# A nanobody against an actinomycete carrier domain

The target is a carrier domain-containing protein from Actinomycetes.

Target sequence: MAQDATARTDEITEKVTSFIRERFLDGDPQGELDETTPLLEWGVLNSLNTVVLLNYVRTDLGVTVPPRKINARDLKNIRNISEMIRKIAAESAA

Starting nanobody, numbered sequentially along the chain: EVQLAESGGGLVEPGGSLRLSCAASGRVFNIFRMGWGRQAPGKQRELVATIRKDGATKYVDSVKGRFTISRDNAKNTVYLQMNSLKPEDTAVYYCNANAHDLGGLSVYSWGQGTQVTVSS

Every structure and binding outcome described here was computed, and none was measured.

## CDR1 and CDR2 near the target's W42

Round 1 mutated the nanobody from F to L at position 29, R to V at 52, D to I at 54 and Y to H at 108. Predicted affinity was lower than for the starting design, and no reliable complex emerged. Removing R52's salt bridge to the target's E32 may have outweighed relieving the repulsion between D54 and the target's E41.

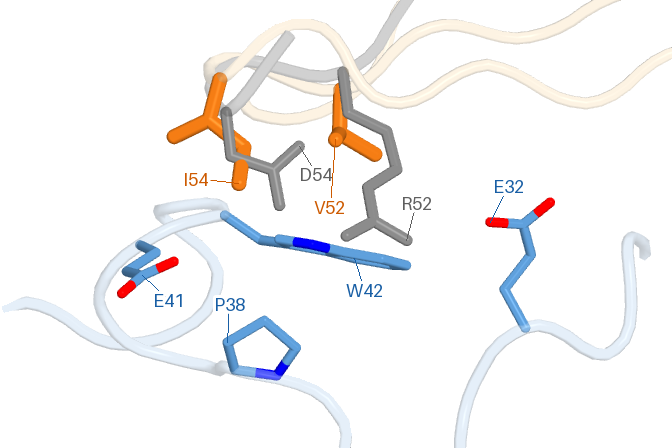
Positions 52 and 54 (R to V, D to I) near target E32, E41 and W42, with old side chains gray, new ones orange and target residues blue. The close-ups each come from a single predicted structure, whose polar contacts are dashed; the description keeps to bonds found in a majority of the models.

Round 2 tried V to I at position 28, F to S at 29, N to S at 30 and K to I at 53. The modelled interaction got weaker, with no dependable placement. F29 had rested against the target's N46 and L48, a surface that serine is probably too small to cover.

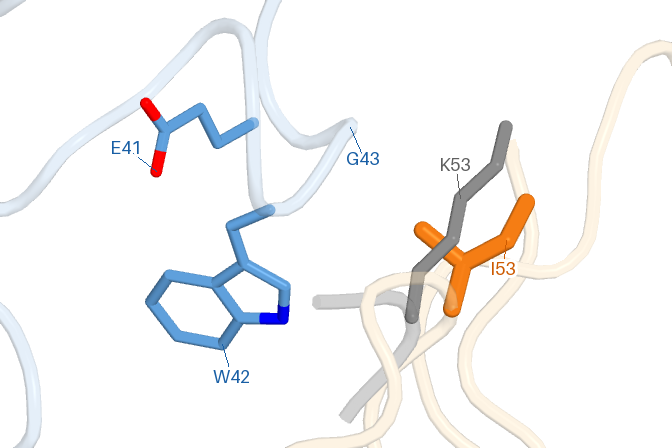
K to I at position 53, beside target E41, W42 and G43.

## CDR1 and CDR3 around the target's R23 to D26

Round 3 combined N to S at position 30, S to R at 106 and Y to R at 108, and was predicted to be damaging. S106 had nestled against the target's F24, L25 and D26 while hydrogen-bonding to R23, backbone to backbone. The variant's position was uncertain, but arginine plausibly crowded that spot.

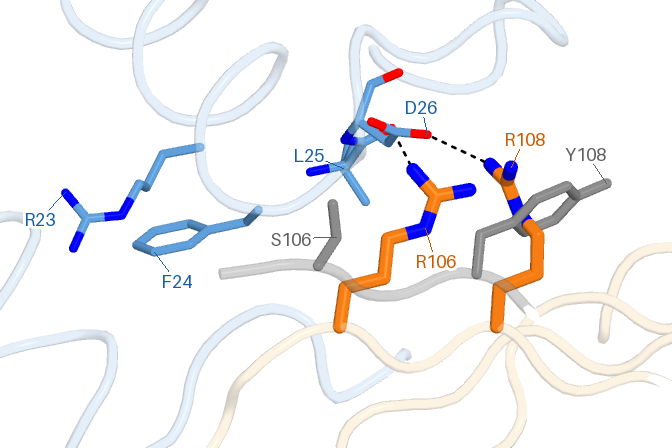
S to R at position 106 and Y to R at 108, with target R23 to D26.

In round 4, F to Y at position 32 and H to N at 100 gave lower predicted affinity and no trustworthy complex. F32 had lain against the target's L25 and W42, while H100 touched its F24, V44 and N46. The smaller asparagine may have left a gap.

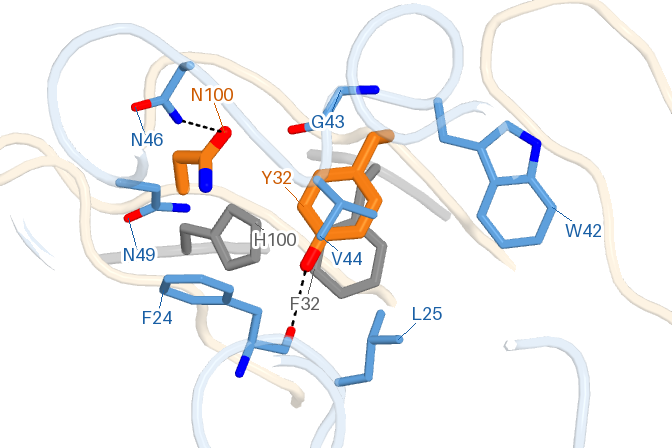
F to Y at position 32 and H to N at 100, near target F24, W42 and N46.

Round 5 made N to S at position 30, F to Y at 32, G to N at 104 and S to L at 106. The modelled interaction weakened and the binding geometry was unresolved. G104 had only grazed the target, but both CDR3 mutations added bulk near its R23 and F24.

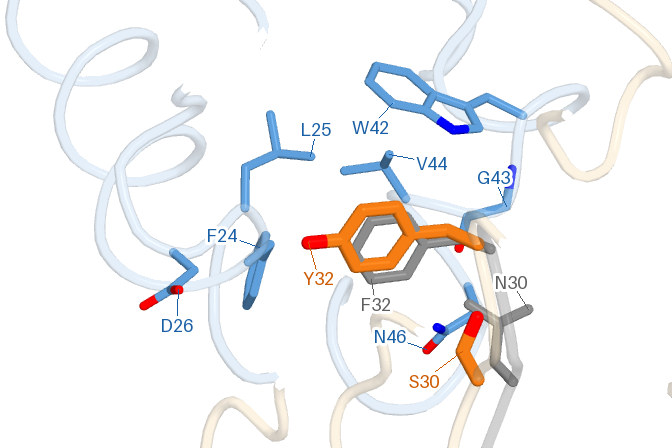
F to Y at position 32 and N to S at 30, overlaid on the earlier pose near target W42, G43 and N46.

Round 6 brought K to E at position 53, D to V at 54, G to D at 104 and S to Y at 106. These were predicted to be damaging, with no convincing arrangement. Glutamate near the target's acidic E41 could have been repelled, and tyrosine was perhaps too large for 106.

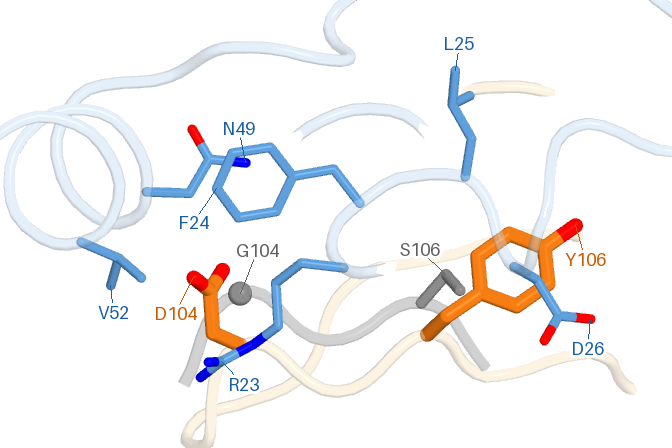
S to Y at position 106 and G to D at 104, overlaid on the earlier pose near target R23, F24 and N49.

With K to L at position 53 and L to F at 102, round 7 lowered predicted affinity and yielded no credible complex. K53 had only brushed the target's E41 to G43, and L102 its L48, so the old contacts do not explain the loss.

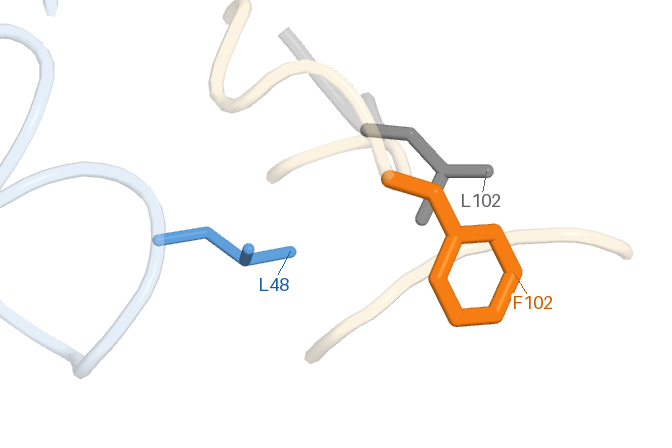
L to F at position 102, beside target L48.

Round 8 joined N to S at position 30, F to Y at 32, R to H at 52 and S to A at 106. The set was predicted to be advantageous and became the running best. S30 hydrogen-bonded to the target's N46 instead of G43, and Y32 shifted from W42 toward G43 and V44. H52 replaced the salt bridge to target E32 with a hydrogen bond. A106 lost serine's hydrogen bond to target D26 but kept the packing and backbone pairing, suggesting that small size mattered more than the hydroxyl. No single mutation could be credited.

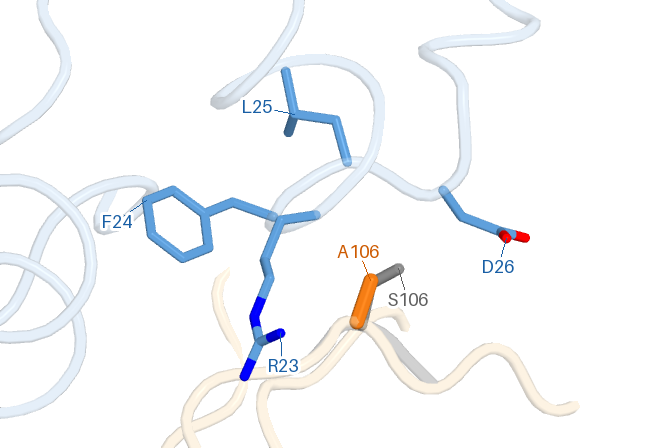
S to A at position 106, against target R23 to D26.

## The CDR3 turn and CDR1 near the target's L48

Round 9 tested S to G at position 30, Y to F at 32, G to L at 103 and A to P at 106. The modelled interaction became much weaker than the running best's, with no settled placement. Proline lacks a backbone NH and may have disrupted the pairing with the target's R23, while G30 lacked the hydroxyl available to its N46.

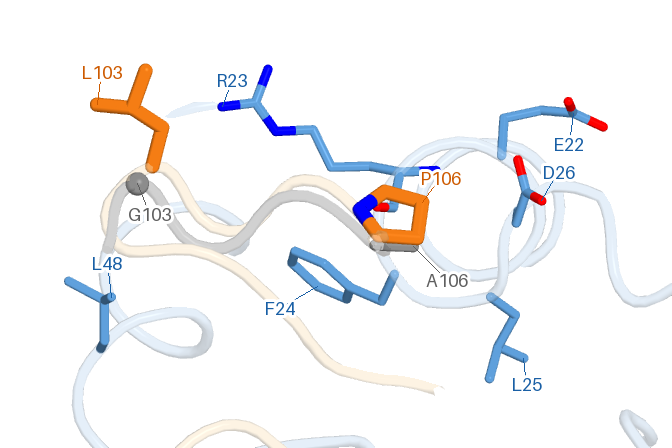
A to P at position 106 and G to L at 103, overlaid on the earlier pose near target R23, F24 and L48.

Predicted affinity fell sharply in round 10, after Y to H at position 32, D to E at 101, L to A at 102 and Y to H at 108. No reliable structure resulted. Only Y32 had made substantial contact, with the target's L25, G43 and V44, which a smaller, more polar ring might cover poorly.

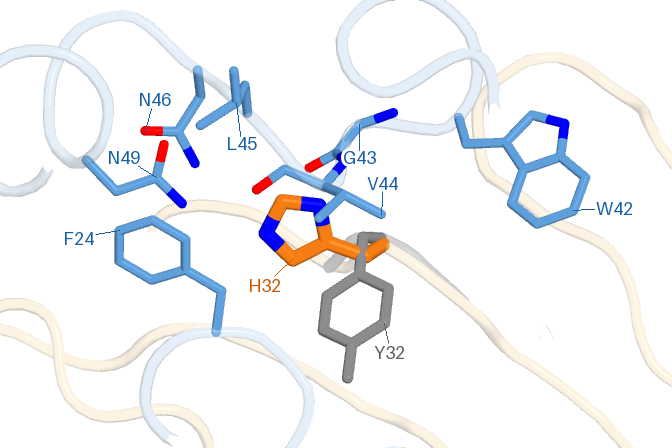
Y to H at position 32, overlaid on the earlier pose near target F24, G43 and V44.

Round 11 introduced S to R at position 30, G to A at 103 and L to P at 105, which were predicted to be severely damaging. The complex was ill-defined. L105 had leaned on the target's R23, and replacing both it and a flexible glycine may have distorted the loop.

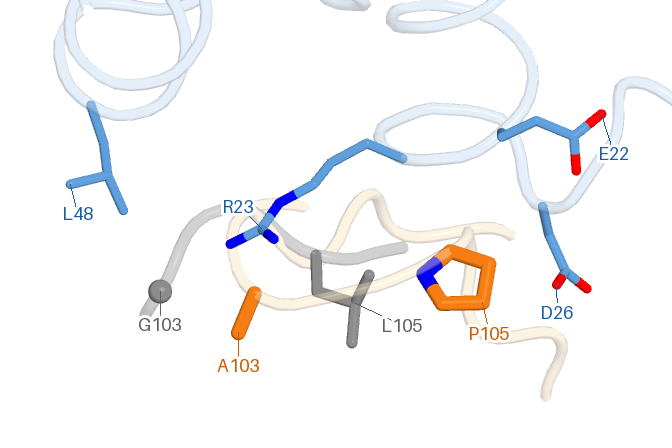
L to P at position 105 and G to A at 103, overlaid on the earlier pose near target R23 and L48.

Round 12 paired F to Y at position 29 with G to P at 104. Predicted affinity was far lower and the placement uncertain. Tyrosine retained the ring that had met the target's N46 and L48, so suspicion fell on proline stiffening the turn beside its R23.

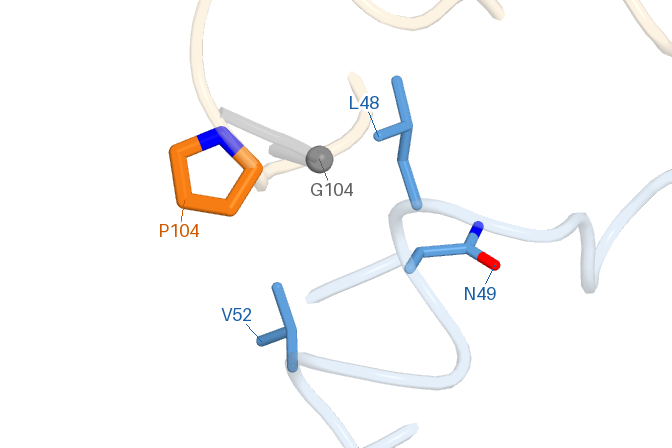
G to P at position 104, near target L48, N49 and V52.

## CDR2 and the target's Q30 and E32

In round 13, T to L at position 50 and L to K at 105 strengthened the modelled interaction, and both were carried forward. T50 had scarcely reached the target's Q30, whereas L50 packed against it, displacing framework L47 as its partner. K105 still lay along the target's R23, presumably through its hydrocarbon stem, and the nanobody's K53 gained contact with target W42.

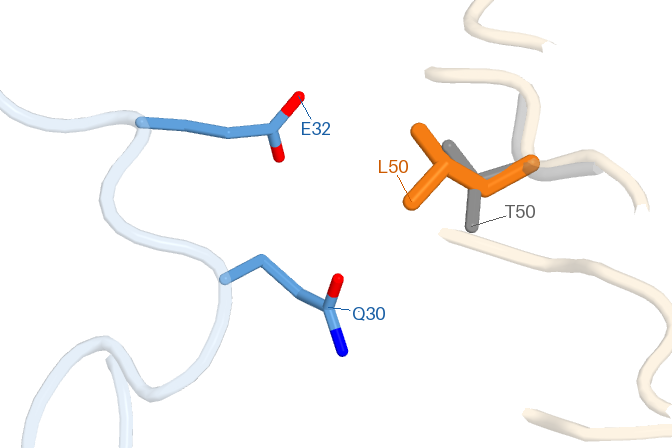
T to L at position 50, with target Q30 and E32.

Round 14 made F to Y at position 29, L to Y at 50 and K to I at 53. Predicted affinity was higher, giving a new running best. Y29 preserved the packing on the target's N46 and L48, while I53 drew back from W42 and G43. Y50 both packed against and hydrogen-bonded to target E32, a likely but unisolated source of the gain. The mutations at 29 and 53 had each appeared in a losing set, so a failed combination need not condemn every member.

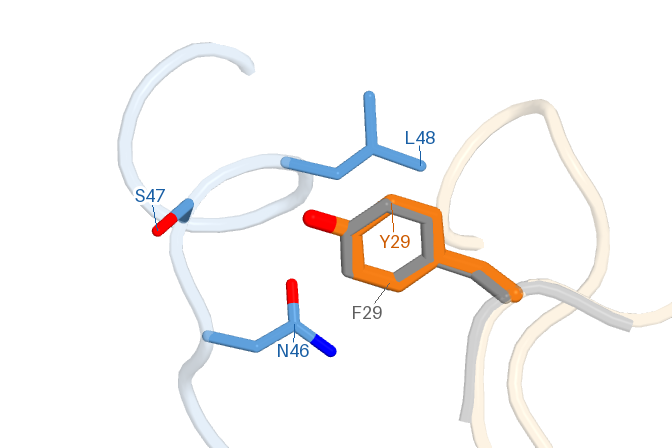
F to Y at position 29, against target N46, S47 and L48.

## CDR1 and CDR3 near the target's F24, N46 and N49

Round 15 tried Y to S at position 29, H to R at 52 and A to S at 106. The modelled interaction got far weaker, leaving no dependable complex. The last two restored starting residues that had made sound contacts, so losing the ring against the target's L48 seemed the likeliest cause.

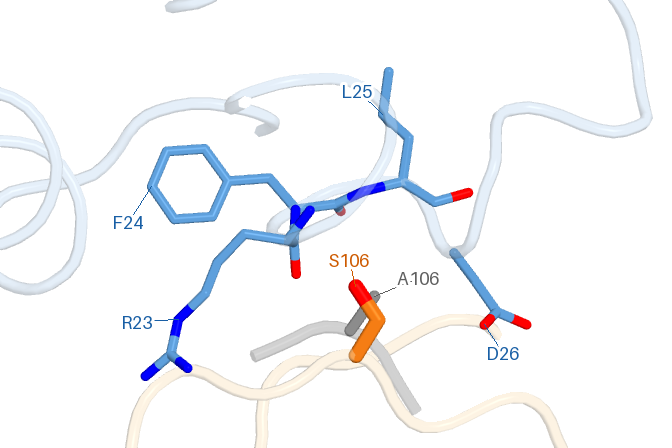
A to S at position 106, overlaid on the earlier pose near target R23 to D26.

Round 16 combined Y to L at position 29, D to L at 54, D to L at 101 and Y to R at 108. It was predicted to be strongly damaging, and the geometry was unresolved. As in round 1, removing the negative charge beside the target's E41 did not rescue a variant lacking the aromatic ring at 29.

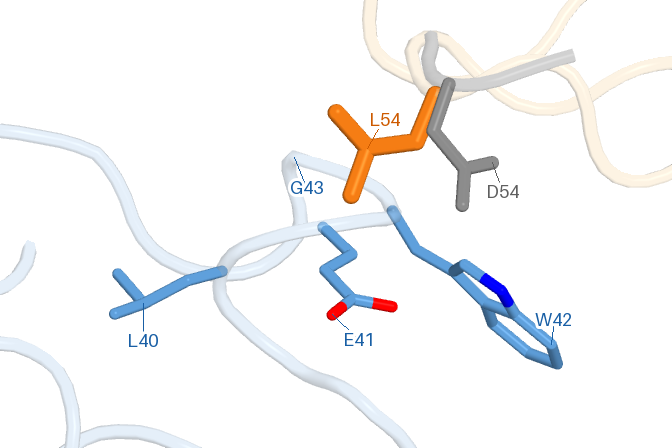
D to L at position 54, overlaid on the earlier pose near target E41 and W42.

Round 17, with Y to D at position 29, H to L at 100, K to G at 105 and A to L at 106, gave much lower predicted affinity and no convincing placement. All four positions had made contacts. Leucine could not reproduce H100's hydrogen bonds to the target's F24, N46 and N49, and probably crowded position 106.

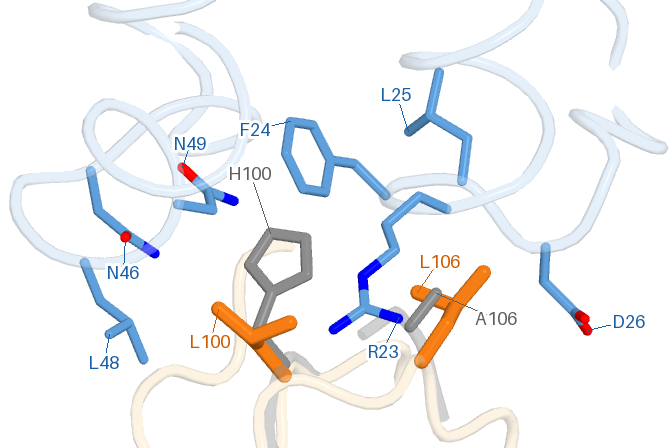
H to L at position 100 and A to L at 106, overlaid on the earlier pose near target F24, N46 and N49.

In round 18, V to I at position 28 and H to N at 100 greatly weakened the modelled interaction. Neither residue at 28 consistently touched the target. N100 kept hydrogen bonds to the target's F24 backbone and N49 but lost the one to N46, along with histidine's packing on F24 and V44, perhaps leaving the interface underfilled.

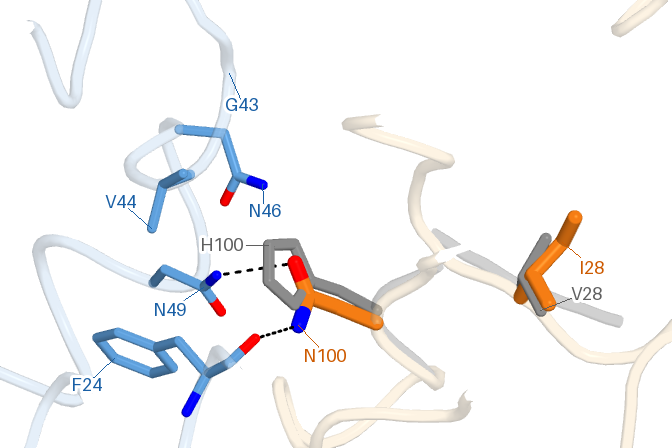
H to N at position 100 and V to I at 28, with target F24, V44, N46 and N49.

Round 19 paired N to L at position 98 with H to N at 100. This was predicted to be advantageous, and both were kept. N98 had made no lasting contact, but L98 packed against the target's L25. The nanobody's Y32 left L25 and hydrogen-bonded to target N49, as did N100, while S30 lost its bond to target N46. Leucine may have supplied the hydrophobic packing missing in rounds 4 and 18, although it was never tested alone.

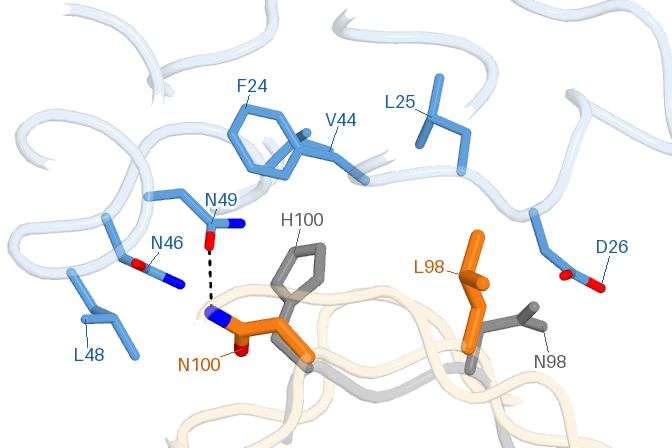
H to N at position 100 and N to L at 98, with target F24, L25 and N49.

## The whole interface

The round 19 design was the overall best, with a confidently modelled interface and far higher predicted affinity than the start.

Its sequence: EVQLAESGGGLVEPGGSLRLSCAASGRVYSIYRMGWGRQAPGKQRELVAYIHIDGATKYVDSVKGRFTISRDNAKNTVYLQMNSLKPEDTAVYYCNALANDLGGKAVYSWGQGTQVTVSS

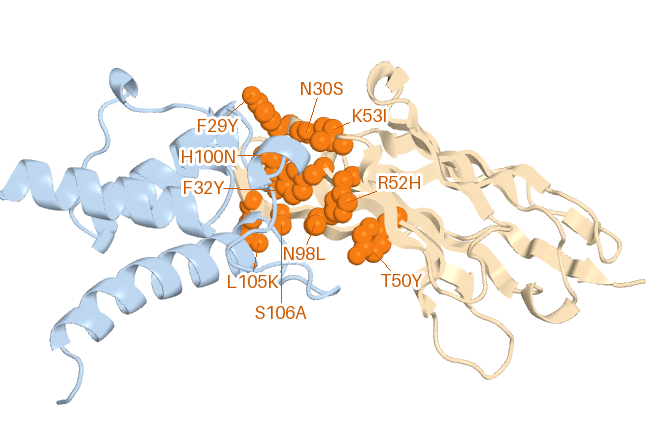
The final complex, with the target pale blue, the nanobody pale orange and side chains differing from the start as orange spheres.

The predictions favor an aromatic ring at nanobody position 29 against the target's N46 and L48, and tyrosine at 32 to cover its F24, G43 and V44 and reach N49. Position 100 suits a hydrogen-bonding side chain, with asparagine succeeding only alongside leucine at 98 on the target's L25. The target's Q30 and E32 suit hydrogen-bond donors, supplied by the nanobody's R33, Y50, H52 and Y108, while H52 and I53 cover target W42. Along the target's R23 to D26, the predictions favor glycines at 103 and 104, a long side chain at 105 and a small one at 106, leaving the backbone free to bond with R23.

They disfavor proline in that turn, bulk at 106 and non-aromatic residues at 29. Because mutations always came in groups, these preferences remain inferences.